# Shaping a minibinder against Q56419

The starting design is a helical minibinder of 108 residues that rests its fourth and fifth helices against the target, the protein with UniProt accession Q56419.

Target sequence: MEGRTLEEVQEEVFKRHGVLVPKKELEDLAKALEEAGLLLTEKVEARLKEEEEKLKRERPMRLAGLSYPEGEREARAFLEAFRASYPGEGEEARVLLMPHLEPSRVPEVYGAALAALEKTPPPERIYLVGVAHRPLKEKAAALPVPFQTPFGPALPDLPALQALDALLPFELFNTPLAFREEHSLELPLFFLKGRFPEARVLPLLVARRSPELGEALKVVLRDFPGLLVLAVDLSHVGPRFGDTPLTRTLAEEARRRDLGFLERLAEGEPEAALAFLGANPTRIDGVEVVASLLPLLRERKGKVLAHRLDLEAPTLSAVGAGTLVL

Starting design: GDLIERLEELAEEVIRYLKEHGEEELAREIEEQIKDIIEALKSGDTESAIEILTELAETIARVLHRLGAPEELVQKVAWLIYDVARALGMSPEQIYEFAKRFARAIER

The predicted pose of the binder on its target:
Amino acid sequence: MEGRTLEEVQEEVFKRHGVLVPKKELEDLAKALEEAGLLLTEKVEARLKEEEEKLKRERPMRLAGLSYPEGEREARAFLEAFRASYPGEGEEARVLLMPHLEPSRVPEVYGAALAALEKTPPPERIYLVGVAHRPLKEKAAALPVPFQTPFGPALPDLPALQALDALLPFELFNTPLAFREEHSLELPLFFLKGRFPEARVLPLLVARRSPELGEALKVVLRDFPGLLVLAVDLSHVGPRFGDTPLTRTLAEEARRRDLGFLERLAEGEPEAALAFLGANPTRIDGVEVVASLLPLLRERKGKVLAHRLDLEAPTLSAVGAGTLVL
Amino acid sequence: GDLIERLEELAEEVIRYLKEHGEEELAREIEEQIKDIIEALKSGDTESAIEILTELAETIARVLHRLGAPEELVQKVAWLIYDVARALGMSPEQIYEFAKRFARAIER
């Protein structure tokens, strides 16, 4: 009964069914529905509070059996299959850019990330920076709890997270529910934990550009060395993203945009990479992450190992994914 | 109020673990240091409370590492110490250095 008066409801019932329902009966019904809605709201709120409290202790797997296998043995075979899908060799990464797109859609891009990890000395910790797909109370957030994986829990580097929180002008531990279904951390973490089972993790989300985060991370990384991972997808084009249907020309443009962006990052020129994208930051998933982390990306030269623009024929849309080492 | 309560929670968790593992003398020493922090706070001597907390935190970190404490306990203690440090009004620089010292003690 959105936006309708009781008189309008009464008239509609009479037109359709030939029955004039007294106004008092409609008022009683409206009151009962409002009371039922309040009870439902309270139940939903209590459930969300319960979920939030659970997330303060651990973050369970959400995509096991969907995006990757649930069992450890099968999960290791899955990793080896993905590595095999990329025939090239990796290079050592101090910074790794990798996707968070569904792994089966871009297997060689994840395989390239695995190849880079093979060349990378096992870090004490991994700074895993994803894209918040749910609102955060602040520009960025962390969830300092174990993230479950088929390879065991990925333990948080709590002292490094606390050091980071101390340097920020906002509370870093601010939105646990935003992590509940956040695939931009879970999907890359599967690959990272499989290769570095002893590394602790700083699971970070960026919702909006935060220069403060990049400056604080530069300080923290100096005292708490580790692997920095940008878990970001690239171009988003087509109707699924509020755009015109994908054409061959638009796909070629998206691919050129992705590669131009990655190549400028590989030259150690993150500001030039952002400027290259122009005024359309919503077209690349990872723009806010890169824009936040400029101090960590400047003057770091590297190599683009892989790229794919993954075509979604049913939706006439596409998503770009790449692997970059710096 | 909340500060003293959190200090008592820290004491309970660490002291219980230490006694269960035969470290009764160390448990007594830590209990006394926590009492000293509370006394300093009651007298308005925040500077002394911060100094004692800093030394206590490193001691707890090294002992939990030496005893092979479960990760769940190490994290709970790290949270309690961090919350106390913030409640004491330690500056961002003090908290940063505190976290760094705690991390180094836990790793050694």

All structures and binding outcomes here are computed predictions, not measurements.

Along binder helix 4, Q75, A78 and W79 gather around the target's L158, while Y82 and R86 make polar contacts in the region of target Q162, D165 and E171. On binder helix 5, Y96 lies against a hydrophobic patch formed by the target's A163, L167, V219 and V220, and K100 pairs with target D223.

Each round makes changes to the best design so far, called the template.

## Round 1: Y82L + A99I

The binder's Y82 hydrogen-bonds to target D165 and the backbone of Q162, while its A99 touches target A163. After Y82L + A99I, the binder is predicted to bind more loosely, so the template stays.

L82 still touches Q162, but its side chain cannot form hydrogen bonds. I99 spreads across target P159, Q162 and A163. Lost polar bonding or crowding by the branched isoleucine could each explain the result.

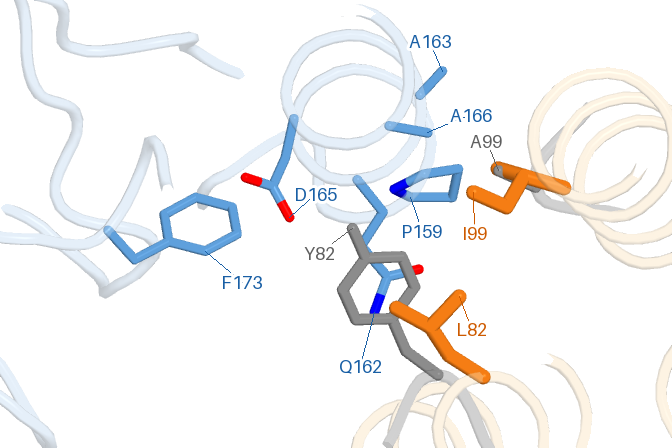
Y82L and A99I, with old side chains in gray, new ones in orange, and target residues including P159, Q162, A163 and D165 in blue. The close-ups each come from a single predicted structure, whose polar contacts are dashed; some don't hold up in repeat predictions, and the text doesn't count them.

## Round 2: A78G + F98I

Binder A78 rests against target L158 and makes a backbone hydrogen bond with Q162; binder F98 has no lasting contact with the target. The binder with A78G + F98I is expected to bind far more avidly than the template, and replaces it.

G78 keeps the hydrogen bond and gives up L158, while I98 stays off the interface. Removing a methyl group may let helix 4 settle more comfortably, or I98 may alter the binder's own packing. The contacts do not explain so large a gain, and neither change can claim it alone.

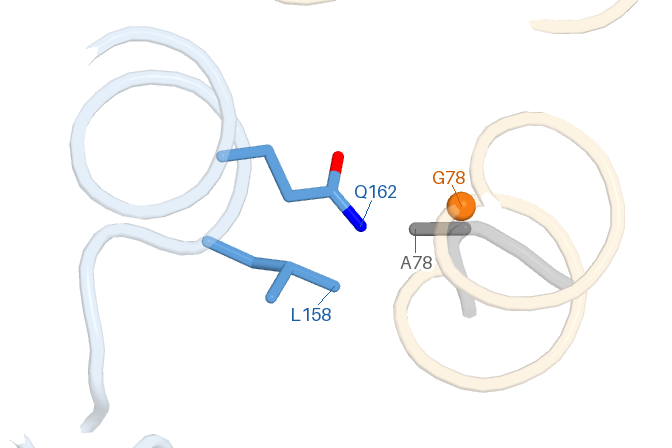
A78G beside target L158 and Q162.

## Round 3: E71Q + W79K + E107Y

Binder E71 touches target L155 and forms a salt bridge with R200. Binder W79 covers target P144, L158 and F173, and binder E107 grazes target E124. In the prediction, E71Q + W79K + E107Y disfavors binding and is set aside.

Q71 keeps L155 but loses the salt bridge, and K79 only brushes target L158 and Q162. Y107 gains the target's D157, P159 and R200. The lost charge pair, or a lysine next to a hydrophobic surface, may outweigh anything the tyrosine adds.

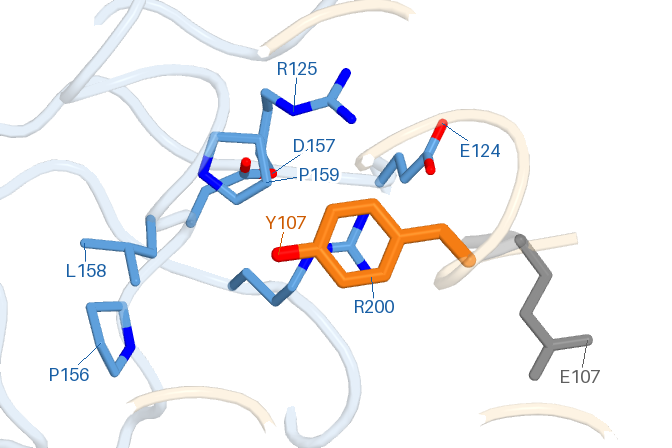
E107Y among target residues including E124, D157, P159 and R200.

## Round 4: G78A + Y82M

Binder G78 and Y82 both hydrogen-bond with target Q162, and Y82 also bonds to target D165. The G78A + Y82M variant is dropped: it is predicted to bind far worse.

A78 skims target L158 without the backbone bond, and M82 keeps only packing against Q162. The salt bridges to target R200 and E171 also disappear. As in round 1, losing the tyrosine's hydrogen bonds is a plausible cost, though the restored methyl at 78 may contribute.

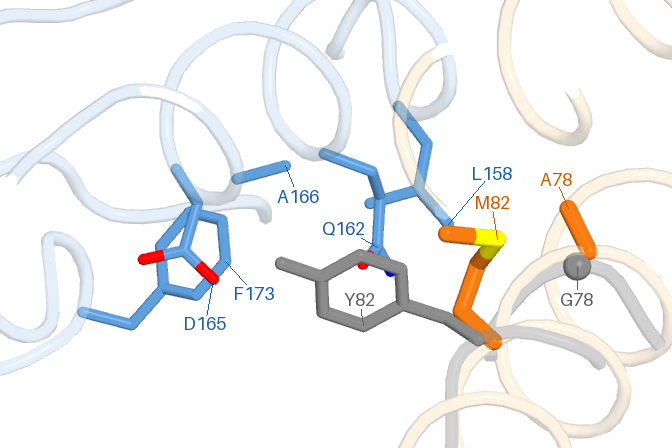
G78A and Y82M near target L158, Q162 and D165.

## Round 5: I98L + A99S + A103S

Binder I98 lies off the interface, A99 meets target P159 and A163, and A103 meets target P159 and F224. After I98L + A99S + A103S, predicted binding is slightly tighter, and this becomes the template.

L98 remains out of contact, S99 keeps A163, and S103 keeps the alanine's partners. Binder Y96 now reaches F224, and binder F102 reaches P159. Neither serine shows a hydrogen bond to the target, so the benefit may come from a small resettling of helix 5.

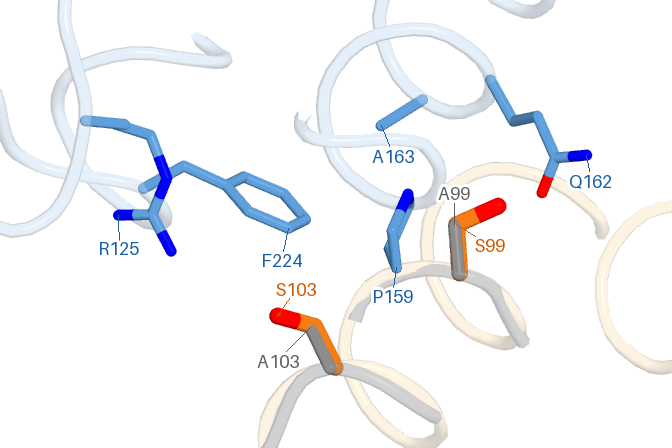
A99S and A103S facing target P159, A163 and F224.

## Round 6: G78S

Binder G78 meets the target only through its backbone hydrogen bond with Q162. The binder with G78S is expected to bind about as avidly as the template, which is retained.

S78 touches target L158 and hydrogen-bonds to Q162, but binder Y82 loses its bond to the Q162 backbone. Gain and loss may roughly cancel.

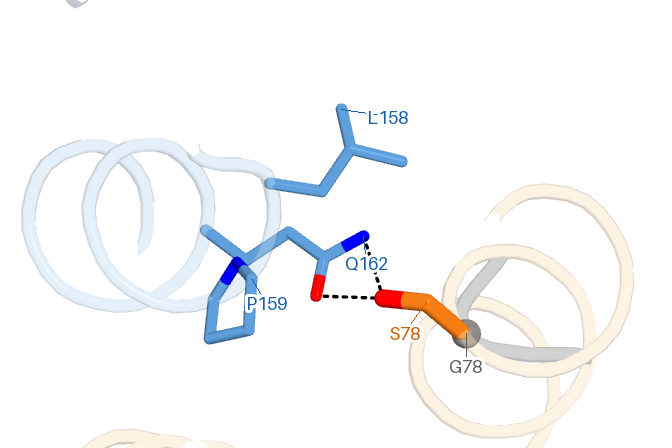
G78S beside target L158, P159 and Q162.

## Round 7: G78Y + K100V

Binder G78 has its backbone bond with target Q162, while binder K100 lies against target F224 and forms a salt bridge with D223. G78Y + K100V is computed to disfavor binding and is not carried forward.

Y78 keeps the backbone bond and adds target L158 and P159. V100 retains the lysine's packing without its charge. Elsewhere, binder Y96 loses F224 and binder S103 loses P159, suggesting that the bulky ring disturbs the fit, although the valine may share responsibility.

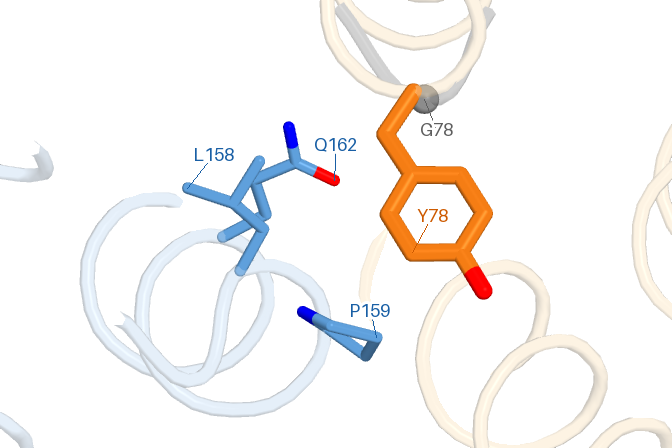
G78Y with target L158, P159 and Q162.

## Round 8: E107S

Binder E107 sits near target E124, which is also negatively charged. The E107S variant is a keeper: it is predicted to bind slightly better and becomes the template.

S107 makes only glancing contact with E124, and the other contacts are unchanged. Relief of charge repulsion is the likely reason, showing how a change can help without adding a bond.

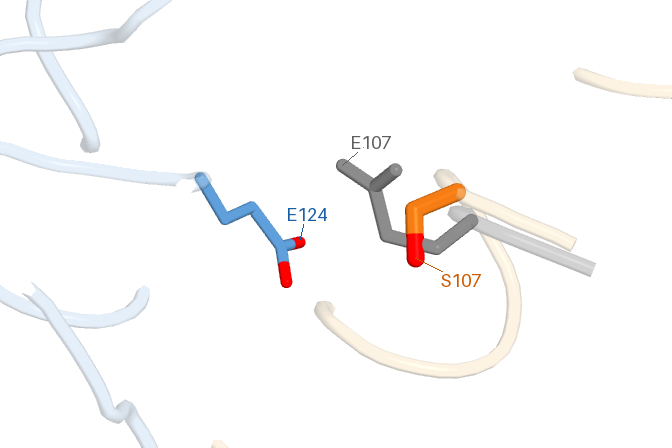
E107S next to target E124.

## Round 9: Q75M

Binder Q75 leans on target L158. After Q75M, the binder is predicted to bind much as before, so the template keeps glutamine.

M75 extends to target P156 as well as L158, a nonpolar surface that suits methionine. However, binder K100 loses its salt bridge with target D223, which may offset the extra packing.

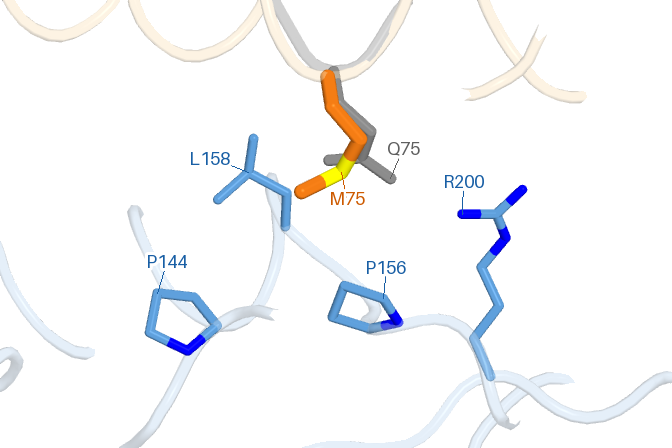
Q75M near target P144, P156, L158 and R200.

## Round 10: E93R + E97D

E93 and E97, on binder helix 5, make no persistent contact with the target. The binder with E93R + E97D is expected to bind about as avidly as the template, and the changes are left behind.

Neither new side chain engages the target, which probably explains why even a charge reversal makes little difference.

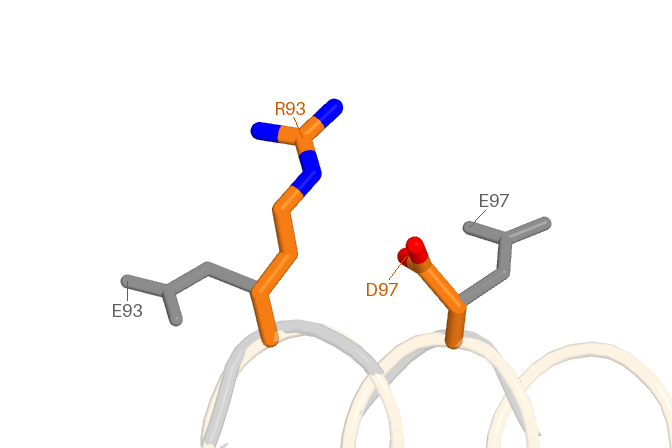
E93R and E97D, with no target residue near enough to draw.

## Round 11: L53F

L53 belongs to binder helix 3, outside the interface. L53F has a neutral influence on predicted binding, and the template stands.

F53 likewise finds no target partner. The binder seems to accommodate the larger ring without disturbing its binding face.

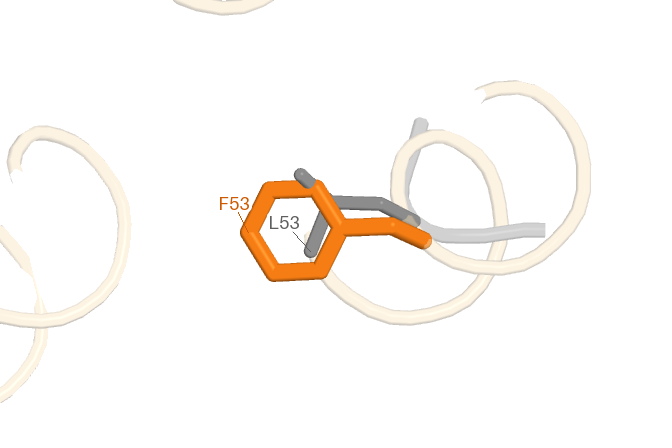
L53F, with no target residue within drawing range.

## Round 12: Q75M + G78S + A87R

On binder helix 4, Q75 touches target L158, G78 bonds with target Q162, and A87 has no regular partner on the target. The Q75M + G78S + A87R variant is kept as the template, with slightly better predicted binding.

M75 spans target P146, P156 and L158, while S78 touches L158 and hydrogen-bonds to Q162. Binder K100 again loses its salt bridge, but binder Y82 keeps the backbone bond it lost in round 6. Q75M and G78S were each neutral alone, so they may work better together. R87 stays off the target, but it is untested alone and could help indirectly.

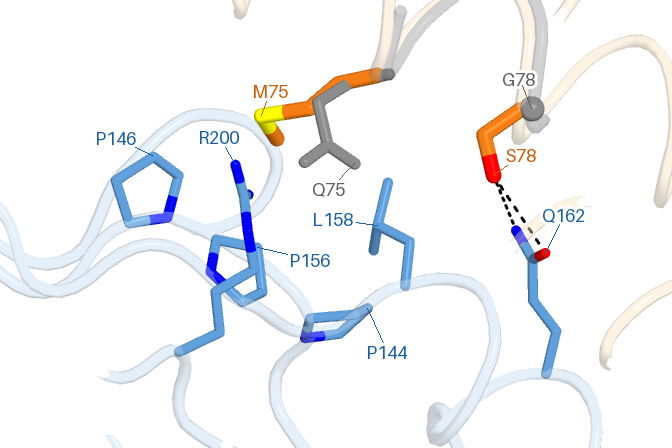
Q75M and G78S with target residues including P146, P156, L158 and Q162.

## Round 13: Y82D + Y96K + S107K

Binder Y82 bonds with target Q162 and D165. Binder Y96 covers the hydrophobic patch and hydrogen-bonds to target D223 and the V219 backbone, while binder S107 brushes target E124. After Y82D + Y96K + S107K, the binder is predicted to bind far more loosely, and the template is unchanged.

The variant cannot be placed reliably on the target, so its contacts are unknown. Plausibly, D82 is repelled by D165, and K96 puts a charge where an aromatic ring covered nonpolar surface. The separate costs cannot be resolved.

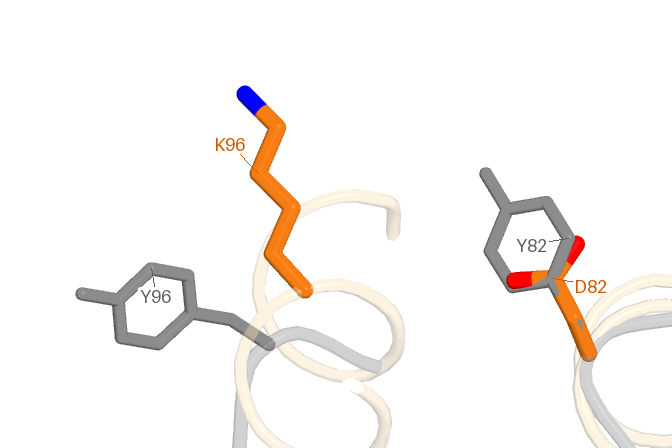
Y82D and Y96K, with the old binder overlaid on the new pose and no target residue close enough to draw.

## Round 14: W79N

Binder W79 lies across target P144, L158 and F173. The binder with W79N is expected to bind about as avidly as the template, so tryptophan stays.

N79 trades that packing for a hydrogen bond to target Q162, and binder E71 loses its salt bridge with target R200. The new bond may compensate, or the large ring may contribute less than its size suggests.

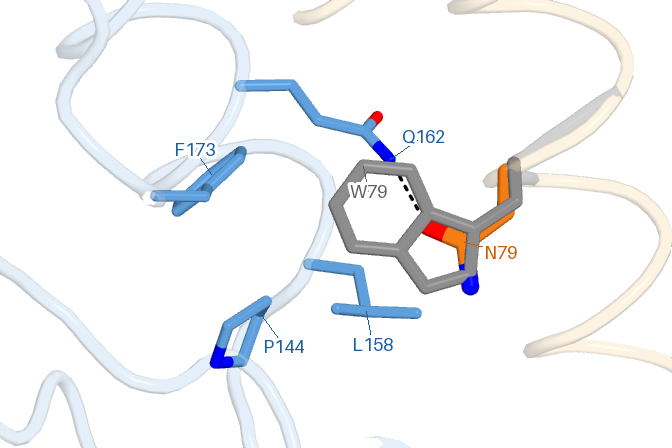
W79N among target P144, L158, Q162 and F173.

## What this target wants

The best design comes from round 12. It carries Q75M + A78S + A87R + F98L + A99S + A103S + E107S relative to the start, has a confidently modelled interface, and is predicted to bind far better.

Final design: GDLIERLEELAEEVIRYLKEHGEEELAREIEEQIKDIIEALKSGDTESAIEILTELAETIARVLHRLGAPEELVMKVSWLIYDVARRLGMSPEQIYELSKRFSRAISR

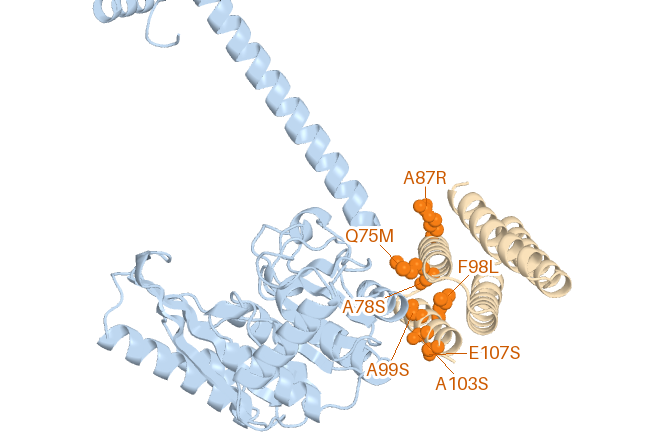
The final complex, with the target in pale blue, the binder in pale orange, and side chains that differ from the start as orange spheres.

The predictions favor keeping tyrosines at binder positions 82 and 96, where they combine packing with hydrogen bonds: Y82 at target Q162 and D165, and Y96 across the hydrophobic patch beside target D223. Every variant replacing either fares worse, though always alongside other changes. Binder R86, never varied, supplies a positive partner for target D165 and E171.

They also favor small side chains facing the target helix that runs through L158, P159, Q162 and A163: glycine or serine at binder position 78, and serine or alanine at 99 and 103. Methionine suits position 75 in the final combination, position 79 accepts tryptophan or asparagine, and neutral serine is slightly preferred to glutamate at 107.

The predictions argue against negative charge near target E124 and, less directly, against bulk at binder positions 78 and 99 or the loss of either interface tyrosine.